Nanobody design against the colicin immunity protein

The only tryptophan in the target, a colicin immunity protein from Enterobacterales, marked one end of a site that ran across a helical face to a loop rich in aspartates.

Target sequence: MSMKLIEIAQALLDSKLTADEYESQYLNVWRKERDDGTLRNDSNDVGYCAAELFSLADCYTSSPNRDGSDLDENELKIEVKKTLEKYNFLKKE

Starting nanobody: QLQLVESGGGLVQAGGSMRLSCAASRNERFVILGWHRQAPGKQRELVAKIVVGALLYADSVKGRFTISRDNTKNTVYLQMNSLKVEDTAVYYCAATDADNLREYWGQGTQVTVSS

Co-folded model of the target and the binder:
């Protein structure tokens, strides 16, 4: 399992990444791990969390032509936080 | 193999209502569930989707269409109200499997809105 994907999502919530940087970095790491065979689905919480985070990144856009079927930055952060909480990967203070 | 089967399409008068159903043949974990449509001579477009916990609608249908899910029946619905002639299209159900992120599509159901 790659915690790198989880850490990218944590960095978005910590404001260490913008939503555009999150989308780009998350999708690039996901595709690389898929293509070189390091990504696996073993039905554990890391794998499920990563799949949900991928789907949120895929639905985000900063395009001025965005409509209601896309996520904006604030909506993305809300859903990423909910996902990390659901799988118990939200950092505690 | 996972199959998606749409039903509920047909002919309806403008201003009318219709509900589409999409049944999944297996009880899978889906991260995205959605409805798309393709009008004659146009590109297929997203209508509505459930992404994880968010309900998202194209601007053209917001306030008129409602997507919902019944997990006990492995079924996704699209309630379409205040239908317009421009809603005429083939409507497709789509789902993304959480385990492998593969996208599955139904065969489509025709919706025709007459004036």
């Amino acid at each position: 399992m790659s915690m790198k994907l989880i850490e990218i999502a944590q960095a978005l919530l910590d404001s260490k990444l913008t939503a555009d940087e999150y989308e780009s970095q998350y999708l690039n790491v996901w595709r690389k791990e898929r293509d070189d065979g390091t990504l696996r689905n073993d039905s554990n919480d890391v794998g499920y969390c990563a799949a949900e985070l991928f789907s949120l990144a895929d639905c985000y856009t900063s395009s001025p032509n965005r409509d209601g079927s896309d996520l904006d930055e604030n909506e993305l952060k809300i859903e990423v936080k909910k996902t990390l909480e659901k799988y118990n990967f939200l950092k505690k203070e | 193999q996972l199959q998606l089967v749409e039903s509920g399409g047909g002919l309806v008068q403008a201003g009318g209502s219709m509900r589409l159903s999409c049944a999944a043949s297996r009880n899978e974990r889906f991260v995205i569930l959605g409805w798309h449509r393709q009008a004659p001579g146009k590109q297929r477009e997203l209508v509505a989707k459930i992404v994880v916990g968010a309900l998202l609608y194209a601007d053209s249908v917001k306030g008129r269409f409602t997507i919902s899910r019944d997990n006990t029946k492995n079924t996704v619905y699209l309630q379409m109200n205040s239908l317009k002639v421009e809603d005429t299209a083939v409507y497709y159900c789509a789902a993304t499997d959480a385990d492998n992120l593969r996208e599955y599509w139904g065969q489509g159901t025709q919706v025709t809105v007459s004036s």

Every verdict on binding came from a prediction about the interface, and the structures too were computed rather than measured. Numbering is sequential along each chain and follows no antibody scheme.

At the start, the binder's CDR1 and CDR2 lay against the target helix carrying Ser55. CDR2 and nearby framework also met the target's loop from Asp67 to Leu71, while CDR3 reached its Trp30 and Phe54. Below, swapped residues are always the binder's, and the residues they touch are the target's.

1. The first step changed Val52 to Tyr, Leu56 to Thr and Asp99 to His. The valine had rested on the target's Glu52 and Leu56, the leucine on Ser69 and Leu71, and the aspartate had grazed Tyr48. The variant scored far below the starting design and was dropped. It could not be placed reliably on the target, so contacts offered no explanation.

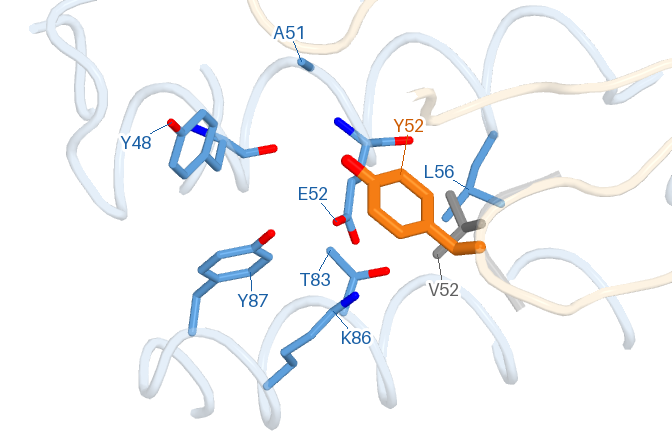
Val52 to Tyr, overlaid on the earlier pose, with the old side chain gray, the new one orange and target residues including Glu52 and Leu56 blue. In every panel, a dashed line is a polar contact in that particular model; only those that persist from model to model count as bonds in the text.

2. Val31 went to Trp, Val51 to Asn and Leu56 to Asp. Both valines had lain against the Ser55 helix, and the leucine against the loop. The set was predicted to be severely damaging and was discarded. No dependable pose emerged; crowding at position 31 and lost hydrophobic contact at the other two were possible causes.

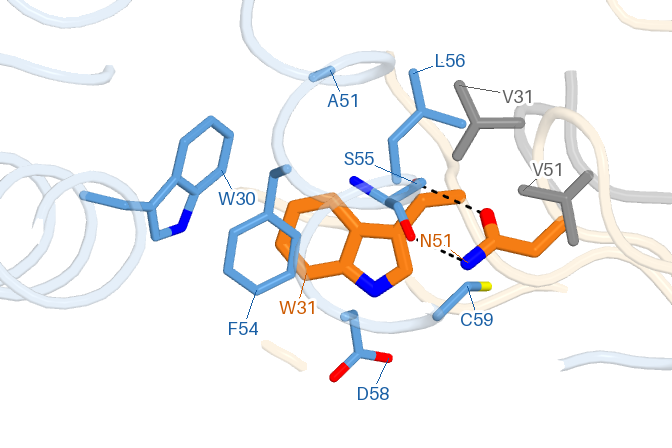
Val51 to Asn and Val31 to Trp, beside the target's Ala51, Phe54, Ser55 and Cys59.

3. Asn100, a CDR3 residue with no lasting target contact, became Ile. The swap was predicted to be tolerated, without gain, and was not kept. Isoleucine found no partner either, which probably explained the indifference.

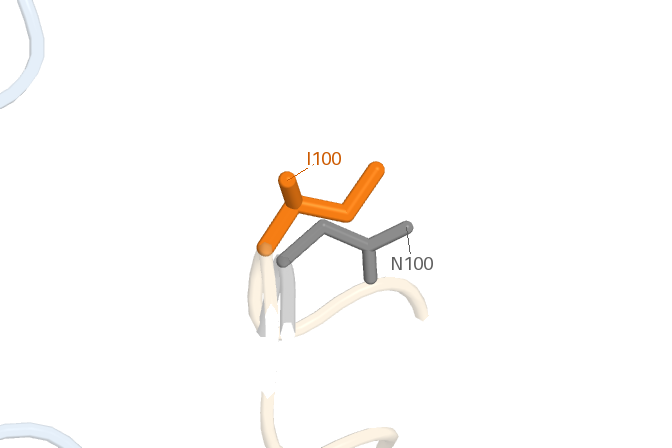
Asn100 to Ile, with no target residue near enough to draw.

4. This step paired Gly53 to Glu with Leu101 to Ile. The glycine had only brushed Glu79, while the leucine sat on Trp30 and Phe54. The pair was predicted to stabilize the complex greatly, and both entered the working design. Glu53 formed salt bridges with the target's Lys82 and Lys86, and Ile101 kept the same aromatic partners. Charge pairing seemed the likelier source of the gain, though neither swap was tested alone.

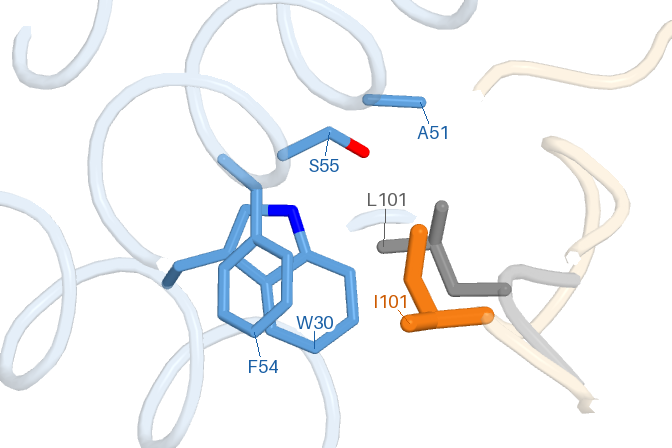
Leu101 to Ile, with the target's Trp30, Ala51, Phe54 and Ser55.

5. Ala58 became Tyr, Ala98 became Phe and Ile101 became Met. Ala58 had skimmed Asp67 and Ser69, Ala98 had skimmed Ala51, and Ile101 lay on Trp30 and Phe54. By the model, the result was less likely to bind, and it was set aside. Tyr58 leaned on Asp67, Phe98 reached Asn41, Gly47, Tyr48 and Ala51, and Met101 retained both aromatics. However, the binder's Val31 lost Ala51 and its Asp59 lost a backbone hydrogen bond to Asp67, suggesting that added bulk disturbed the fit.

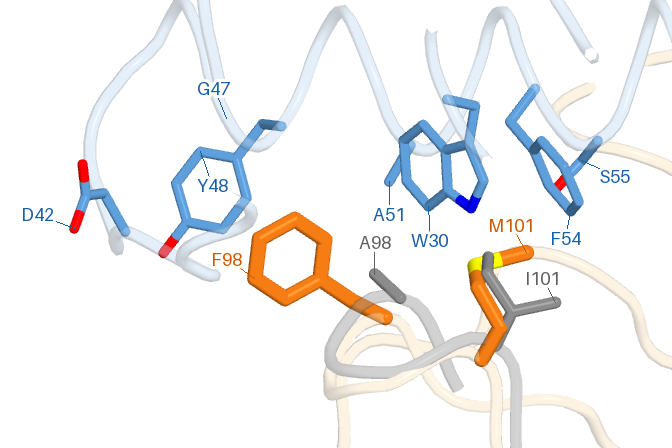
Ile101 to Met and Ala98 to Phe, near the target's Trp30, Tyr48, Ala51 and Phe54.

6. In CDR1, Arg29 went to Lys and Ile32 to Met. The arginine had lain on Tyr48 and hydrogen-bonded to Tyr87, and the isoleucine had touched Ser55. The variant scored level with the working design, which stood. Lys29 kept both tyrosines and added a salt bridge to Glu52, while Met32 let go of Ser55. These changes may have cancelled, or each mattered little.

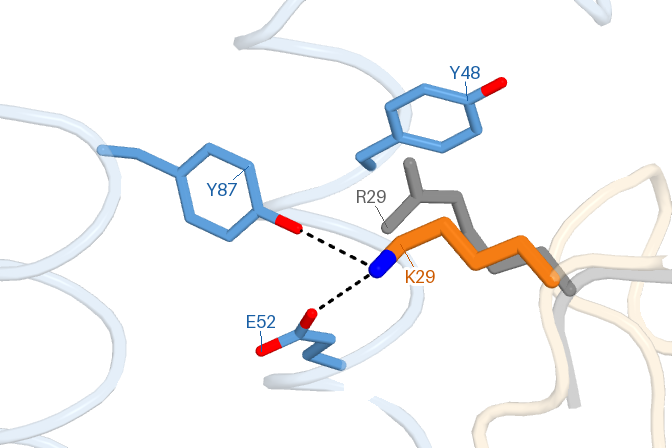
Arg29 to Lys, with the target's Tyr48, Glu52 and Tyr87.

7. The swaps were Val52 to Leu, Glu53 to Gln and Tyr57 to Gln. Val52 had touched the target's Glu52 and Leu56, Glu53 had paired with the lysines, and Tyr57 had backbone hydrogen bonds to Gly68 and Ser69. Together they were predicted to destabilize the complex and were dropped. Positions 52 and 57 kept their partners, but neutral Gln53 held none. The missing salt bridges were a plausible cause, although the binder's Val31 and Val51 also lost some packing.

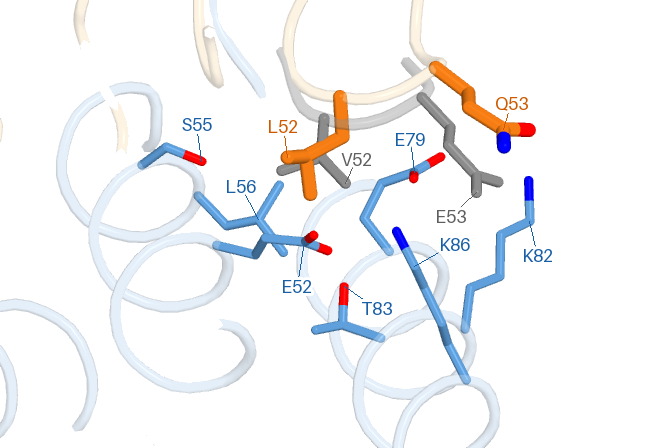
Val52 to Leu and Glu53 to Gln, near the target's Glu52, Leu56, Lys82 and Lys86.

8. Arg29 became Pro, Glu53 became Gly and Asp97 became Glu. The first had engaged Tyr48 and Tyr87, the second the lysines, and the third nothing consistently. This variant scored far below the working design and went no further. Pro29 kept only Tyr48, Gly53 merely grazed Glu79, and Glu97 stayed free. Lost charge pairing probably contributed, and proline may also have strained CDR1.

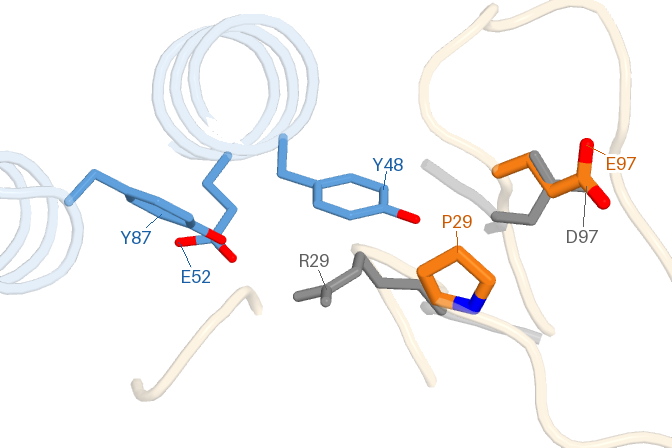
Arg29 to Pro and Asp97 to Glu, with the target's Tyr48, Glu52 and Tyr87.

9. Val31, which sat against Ala51, Glu52 and Ser55, was changed to Thr. This single swap was predicted to be advantageous and was carried forward. Thr31 stayed on Glu52 and hydrogen-bonded to Ser55, while the binder's Ile101 traded Phe54 for Arg34. Threonine has nearly the shape of valine, so it likely gave the serine a polar partner without needing more room.

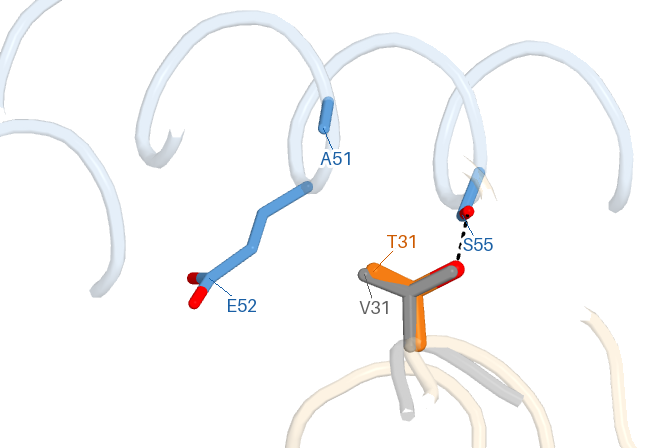
Val31 to Thr, beside the target's Ala51, Glu52 and Ser55.

10. Ile32, in contact with Ser55, was shortened to Val. Predicted binding was essentially unchanged, and isoleucine stayed. Val32 only just reached Ser55, implying that close packing here contributed little.

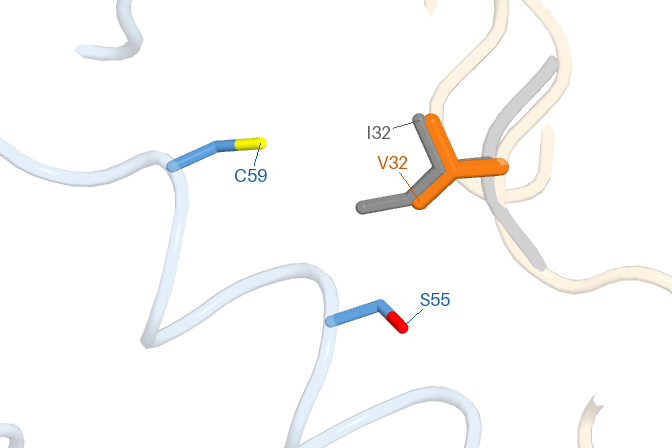
Ile32 to Val, with the target's Ser55 and Cys59.

11. Tyr57 went to Arg, Thr96 to Val and Ala98 to Tyr. Tyr57 had held the loop through its backbone, Thr96 had no regular partner, and Ala98 rested on Ala51. The model rated the variant more likely to bind, and it became the working design. Arg57 preserved the backbone bonds, Val96 brushed Ser55, and Tyr98 spread over Tyr48, Ala51 and Glu52, hydrogen-bonding to the last. Elsewhere, the binder's Ile101 exchanged Arg34 for Ala51 and Phe54, and its Arg29 lost a salt bridge to Glu52. The gain could not be assigned to one swap.

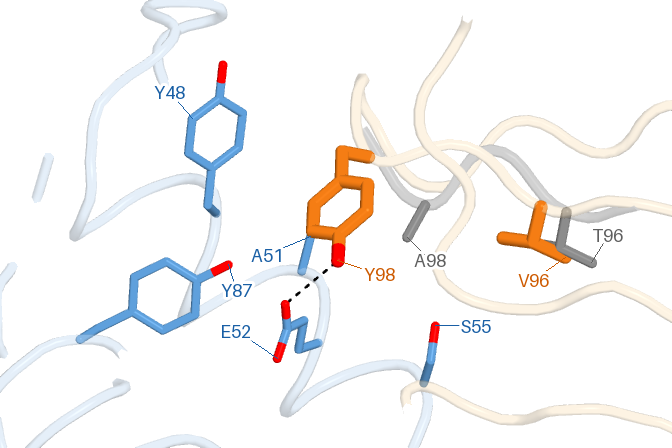
Ala98 to Tyr and Thr96 to Val, near the target's Tyr48, Ala51, Glu52 and Ser55.

12. Val51 became Ile and Ala54 became Ser. The valine had nestled among the target's Ser55, Leu56 and Cys59, and the alanine against Glu79. The pair was predicted to be highly damaging and was rejected. Ile51 kept the same neighbours and Ser54 hydrogen-bonded to Glu79, so the contacts did not explain the drop. Tight space at position 51, or the cost of burying a hydroxyl, might have been responsible.

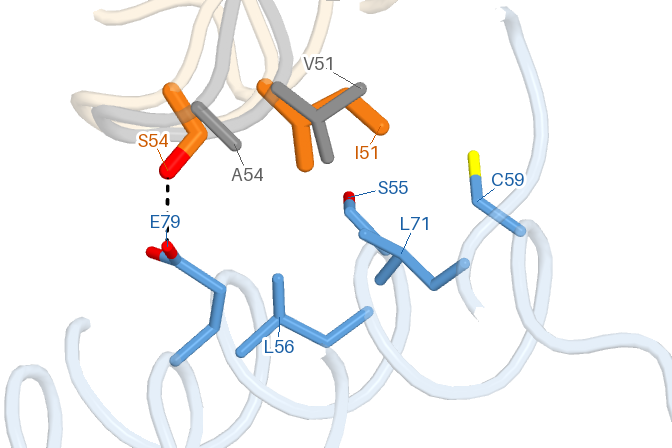
Val51 to Ile and Ala54 to Ser, with the target's Ser55, Leu56, Cys59 and Glu79.

13. The binder's Leu56, lying on Ser69 and Leu71, was changed to Phe. That alone was predicted to destabilize the complex sharply, so leucine remained. The ring touched everything from Gly68 to Leu71, but the binder's Arg57 and Asp59 lost backbone hydrogen bonds to Ser69 and Asp67 respectively, and its Lys49 left Cys59. The larger side chain probably wedged the loop away.

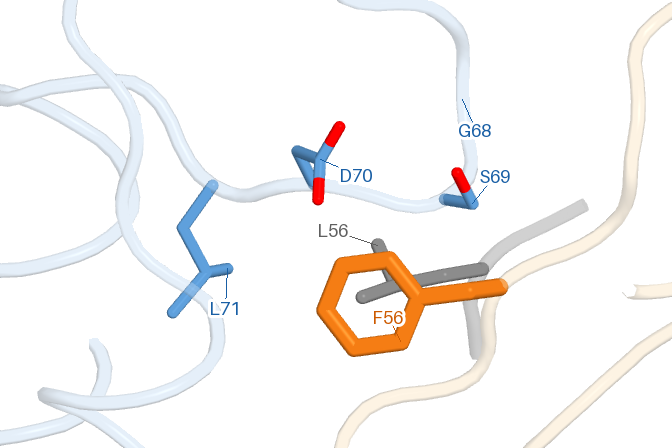
Leu56 to Phe, beside the target's Gly68, Ser69, Asp70 and Leu71.

14. In CDR3, Tyr98 went to Ser and Ile101 to Leu. The tyrosine had covered Tyr48, Ala51 and Glu52, and the isoleucine Trp30, Ala51 and Phe54. The combination was predicted to be tolerated, with no advantage, and was not adopted. Leu101 kept its partners, while Ser98 touched only Tyr48. The tyrosine's extra contacts therefore looked dispensable, a reason not to credit it alone for step 11.

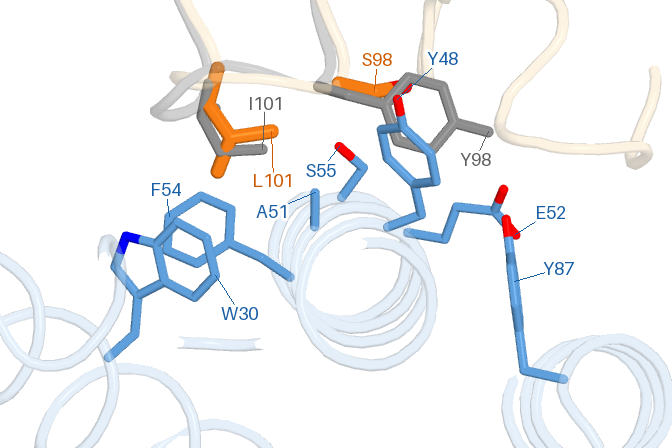
Ile101 to Leu and Tyr98 to Ser, near the target's Trp30, Tyr48, Glu52 and Phe54.

15. Ile32 became Leu, Val52 became Ile and Glu53 became Asp. Ile32 had touched Ser55, Val52 the target's Glu52 and Leu56, and Glu53 had bridged to Lys86 despite the nearby negative charge of Glu79. The variant scored below the working design and was dropped. Leu32 only grazed Cys59, Ile52 kept its partners, and Asp53 had none. Aspartate was perhaps too short to reach the lysine.

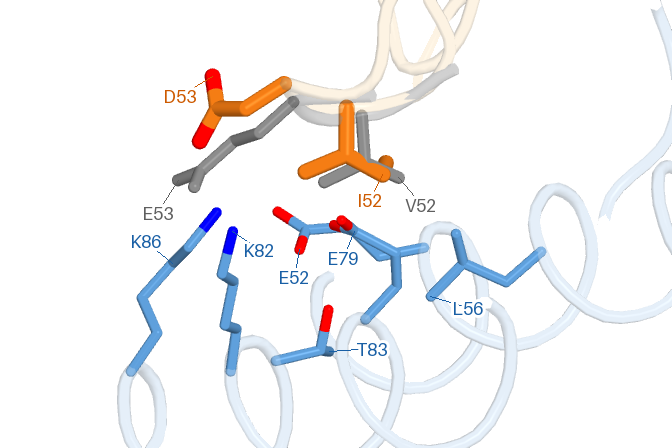
Val52 to Ile and Glu53 to Asp, with the target's Glu52, Leu56, Glu79 and Lys86.

16. Thr31, hydrogen-bonded to Ser55, went to Leu, and Glu53, paired with Lys86, went to Trp. Binding became far less likely by the model, and neither was kept. Leu31 packed without the hydrogen bond. Trp53 gave up the salt bridge, bonding to Ser55 and lying on the target's Leu56 and Cys59. The binder's Lys49 and Val51 lost contacts in that area, suggesting that the indole intruded on their space.

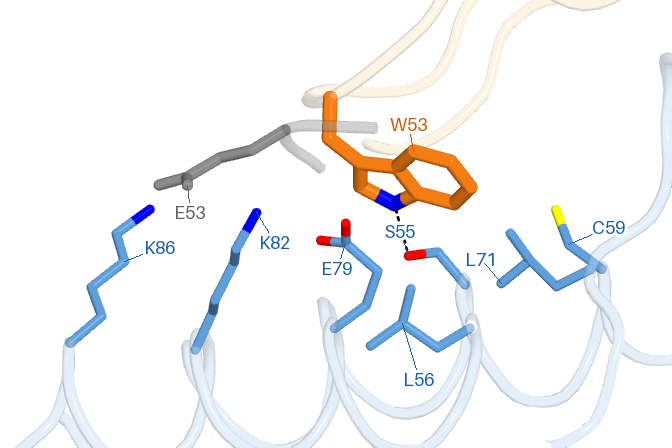
Glu53 to Trp, among the target's Ser55, Leu56, Cys59 and Lys86.

17. Val51, set among the target's Ser55, Leu56 and Cys59, was trimmed to Ala. The swap was predicted to be severely damaging, and valine stayed. No trustworthy pose resulted, but the valine's methyl groups presumably supplied packing that alanine could not.

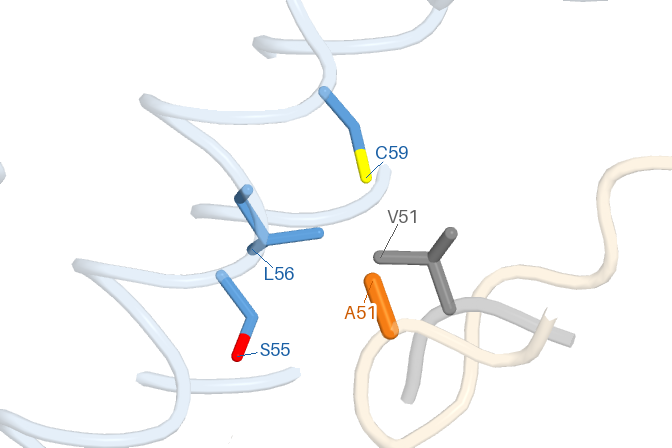
Val51 to Ala, with the target's Ser55, Leu56 and Cys59.

18. Val52 went to Lys, Ala58 to Ser and Ile101 to Phe. Val52 had rested on the target's Glu52 and Leu56, Ala58 had skimmed the loop, and Ile101 lay on Trp30, Ala51 and Phe54. The variant scored far below the working design and was discarded. The binder shifted, and its Thr31 lost its contacts. Lys52 paired with Glu52 but approached the like-charged Lys86, Ser58 changed little, and Phe101 left Phe54 for Leu39 and Gly47. Either repulsion or bulk could have driven the move.

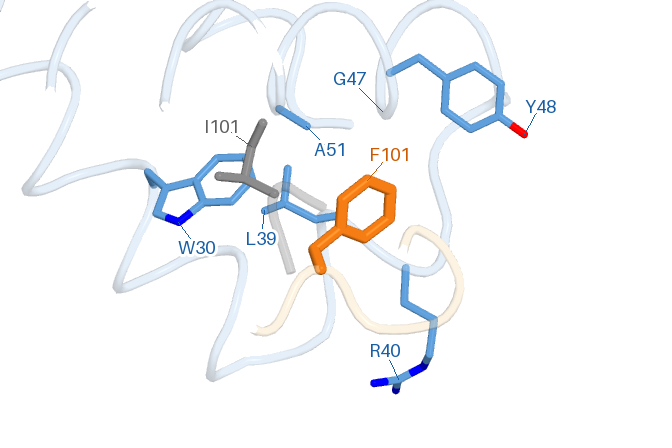
Ile101 to Phe, with the earlier binder overlaid on the new pose, near the target's Trp30, Leu39, Gly47 and Ala51.

19. Arg29, which lay on Tyr48 and hydrogen-bonded to Tyr87, became Gln. The prediction hardly moved, and arginine was retained. Gln29 made no persistent contact, so those interactions appeared to be peripheral.

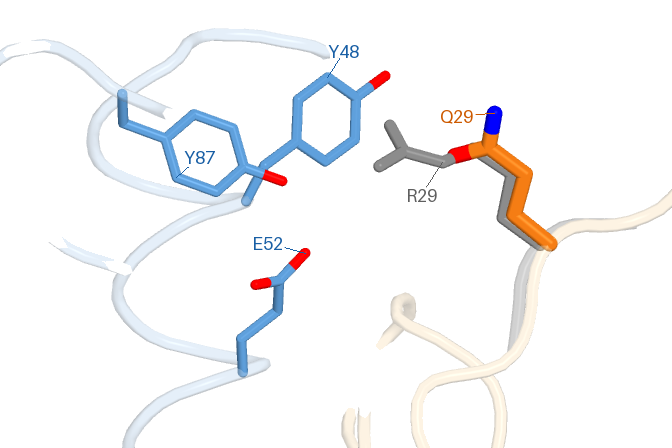
Arg29 to Gln, with the target's Tyr48, Glu52 and Tyr87.

The best design was the one reached in step 11, and its confidently predicted interface scored far above the start. It carried Val31 to Thr, Gly53 to Glu, Tyr57 to Arg, Thr96 to Val, Ala98 to Tyr and Leu101 to Ile.

Final nanobody: QLQLVESGGGLVQAGGSMRLSCAASRNERFTILGWHRQAPGKQRELVAKIVVEALLRADSVKGRFTISRDNTKNTVYLQMNSLKVEDTAVYYCAAVDYDNIREYWGQGTQVTVSS

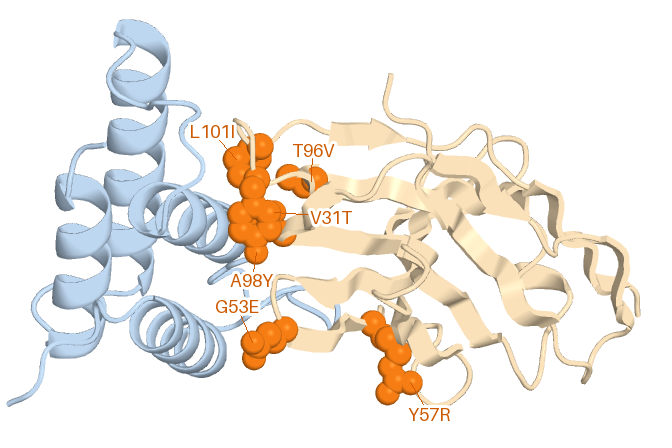
The whole final complex, with the target pale blue, the binder pale orange and side chains that differ from the start as orange spheres.

The predictions favored compact, closely fitted side chains at the centre of this site. Single swaps gave the firmest evidence: the binder's Val51 against the target's Ser55, Leu56 and Cys59, its Thr31 hydrogen-bonded to Ser55, and its Leu56 on the loop, leaving room for backbone bonds from binder positions 57 and 59. Combined swaps pointed, less directly, to glutamate at binder position 53, with the charge and length to reach Lys86, and to isoleucine or leucine at 101 against Trp30 and Phe54. Valine remained the safest choice at binder position 52, though it was never varied alone. Binder positions 29, 32, 98 and 100 accepted some substitutions.

The predictions argued against shrinking the binder's Val51 or putting phenylalanine at its position 56. More tentatively, they discouraged enlarging binder positions 31 and 51 or giving up Glu53. Extra contact was generally not favored when it cost the backbone hydrogen bonds to the target's loop.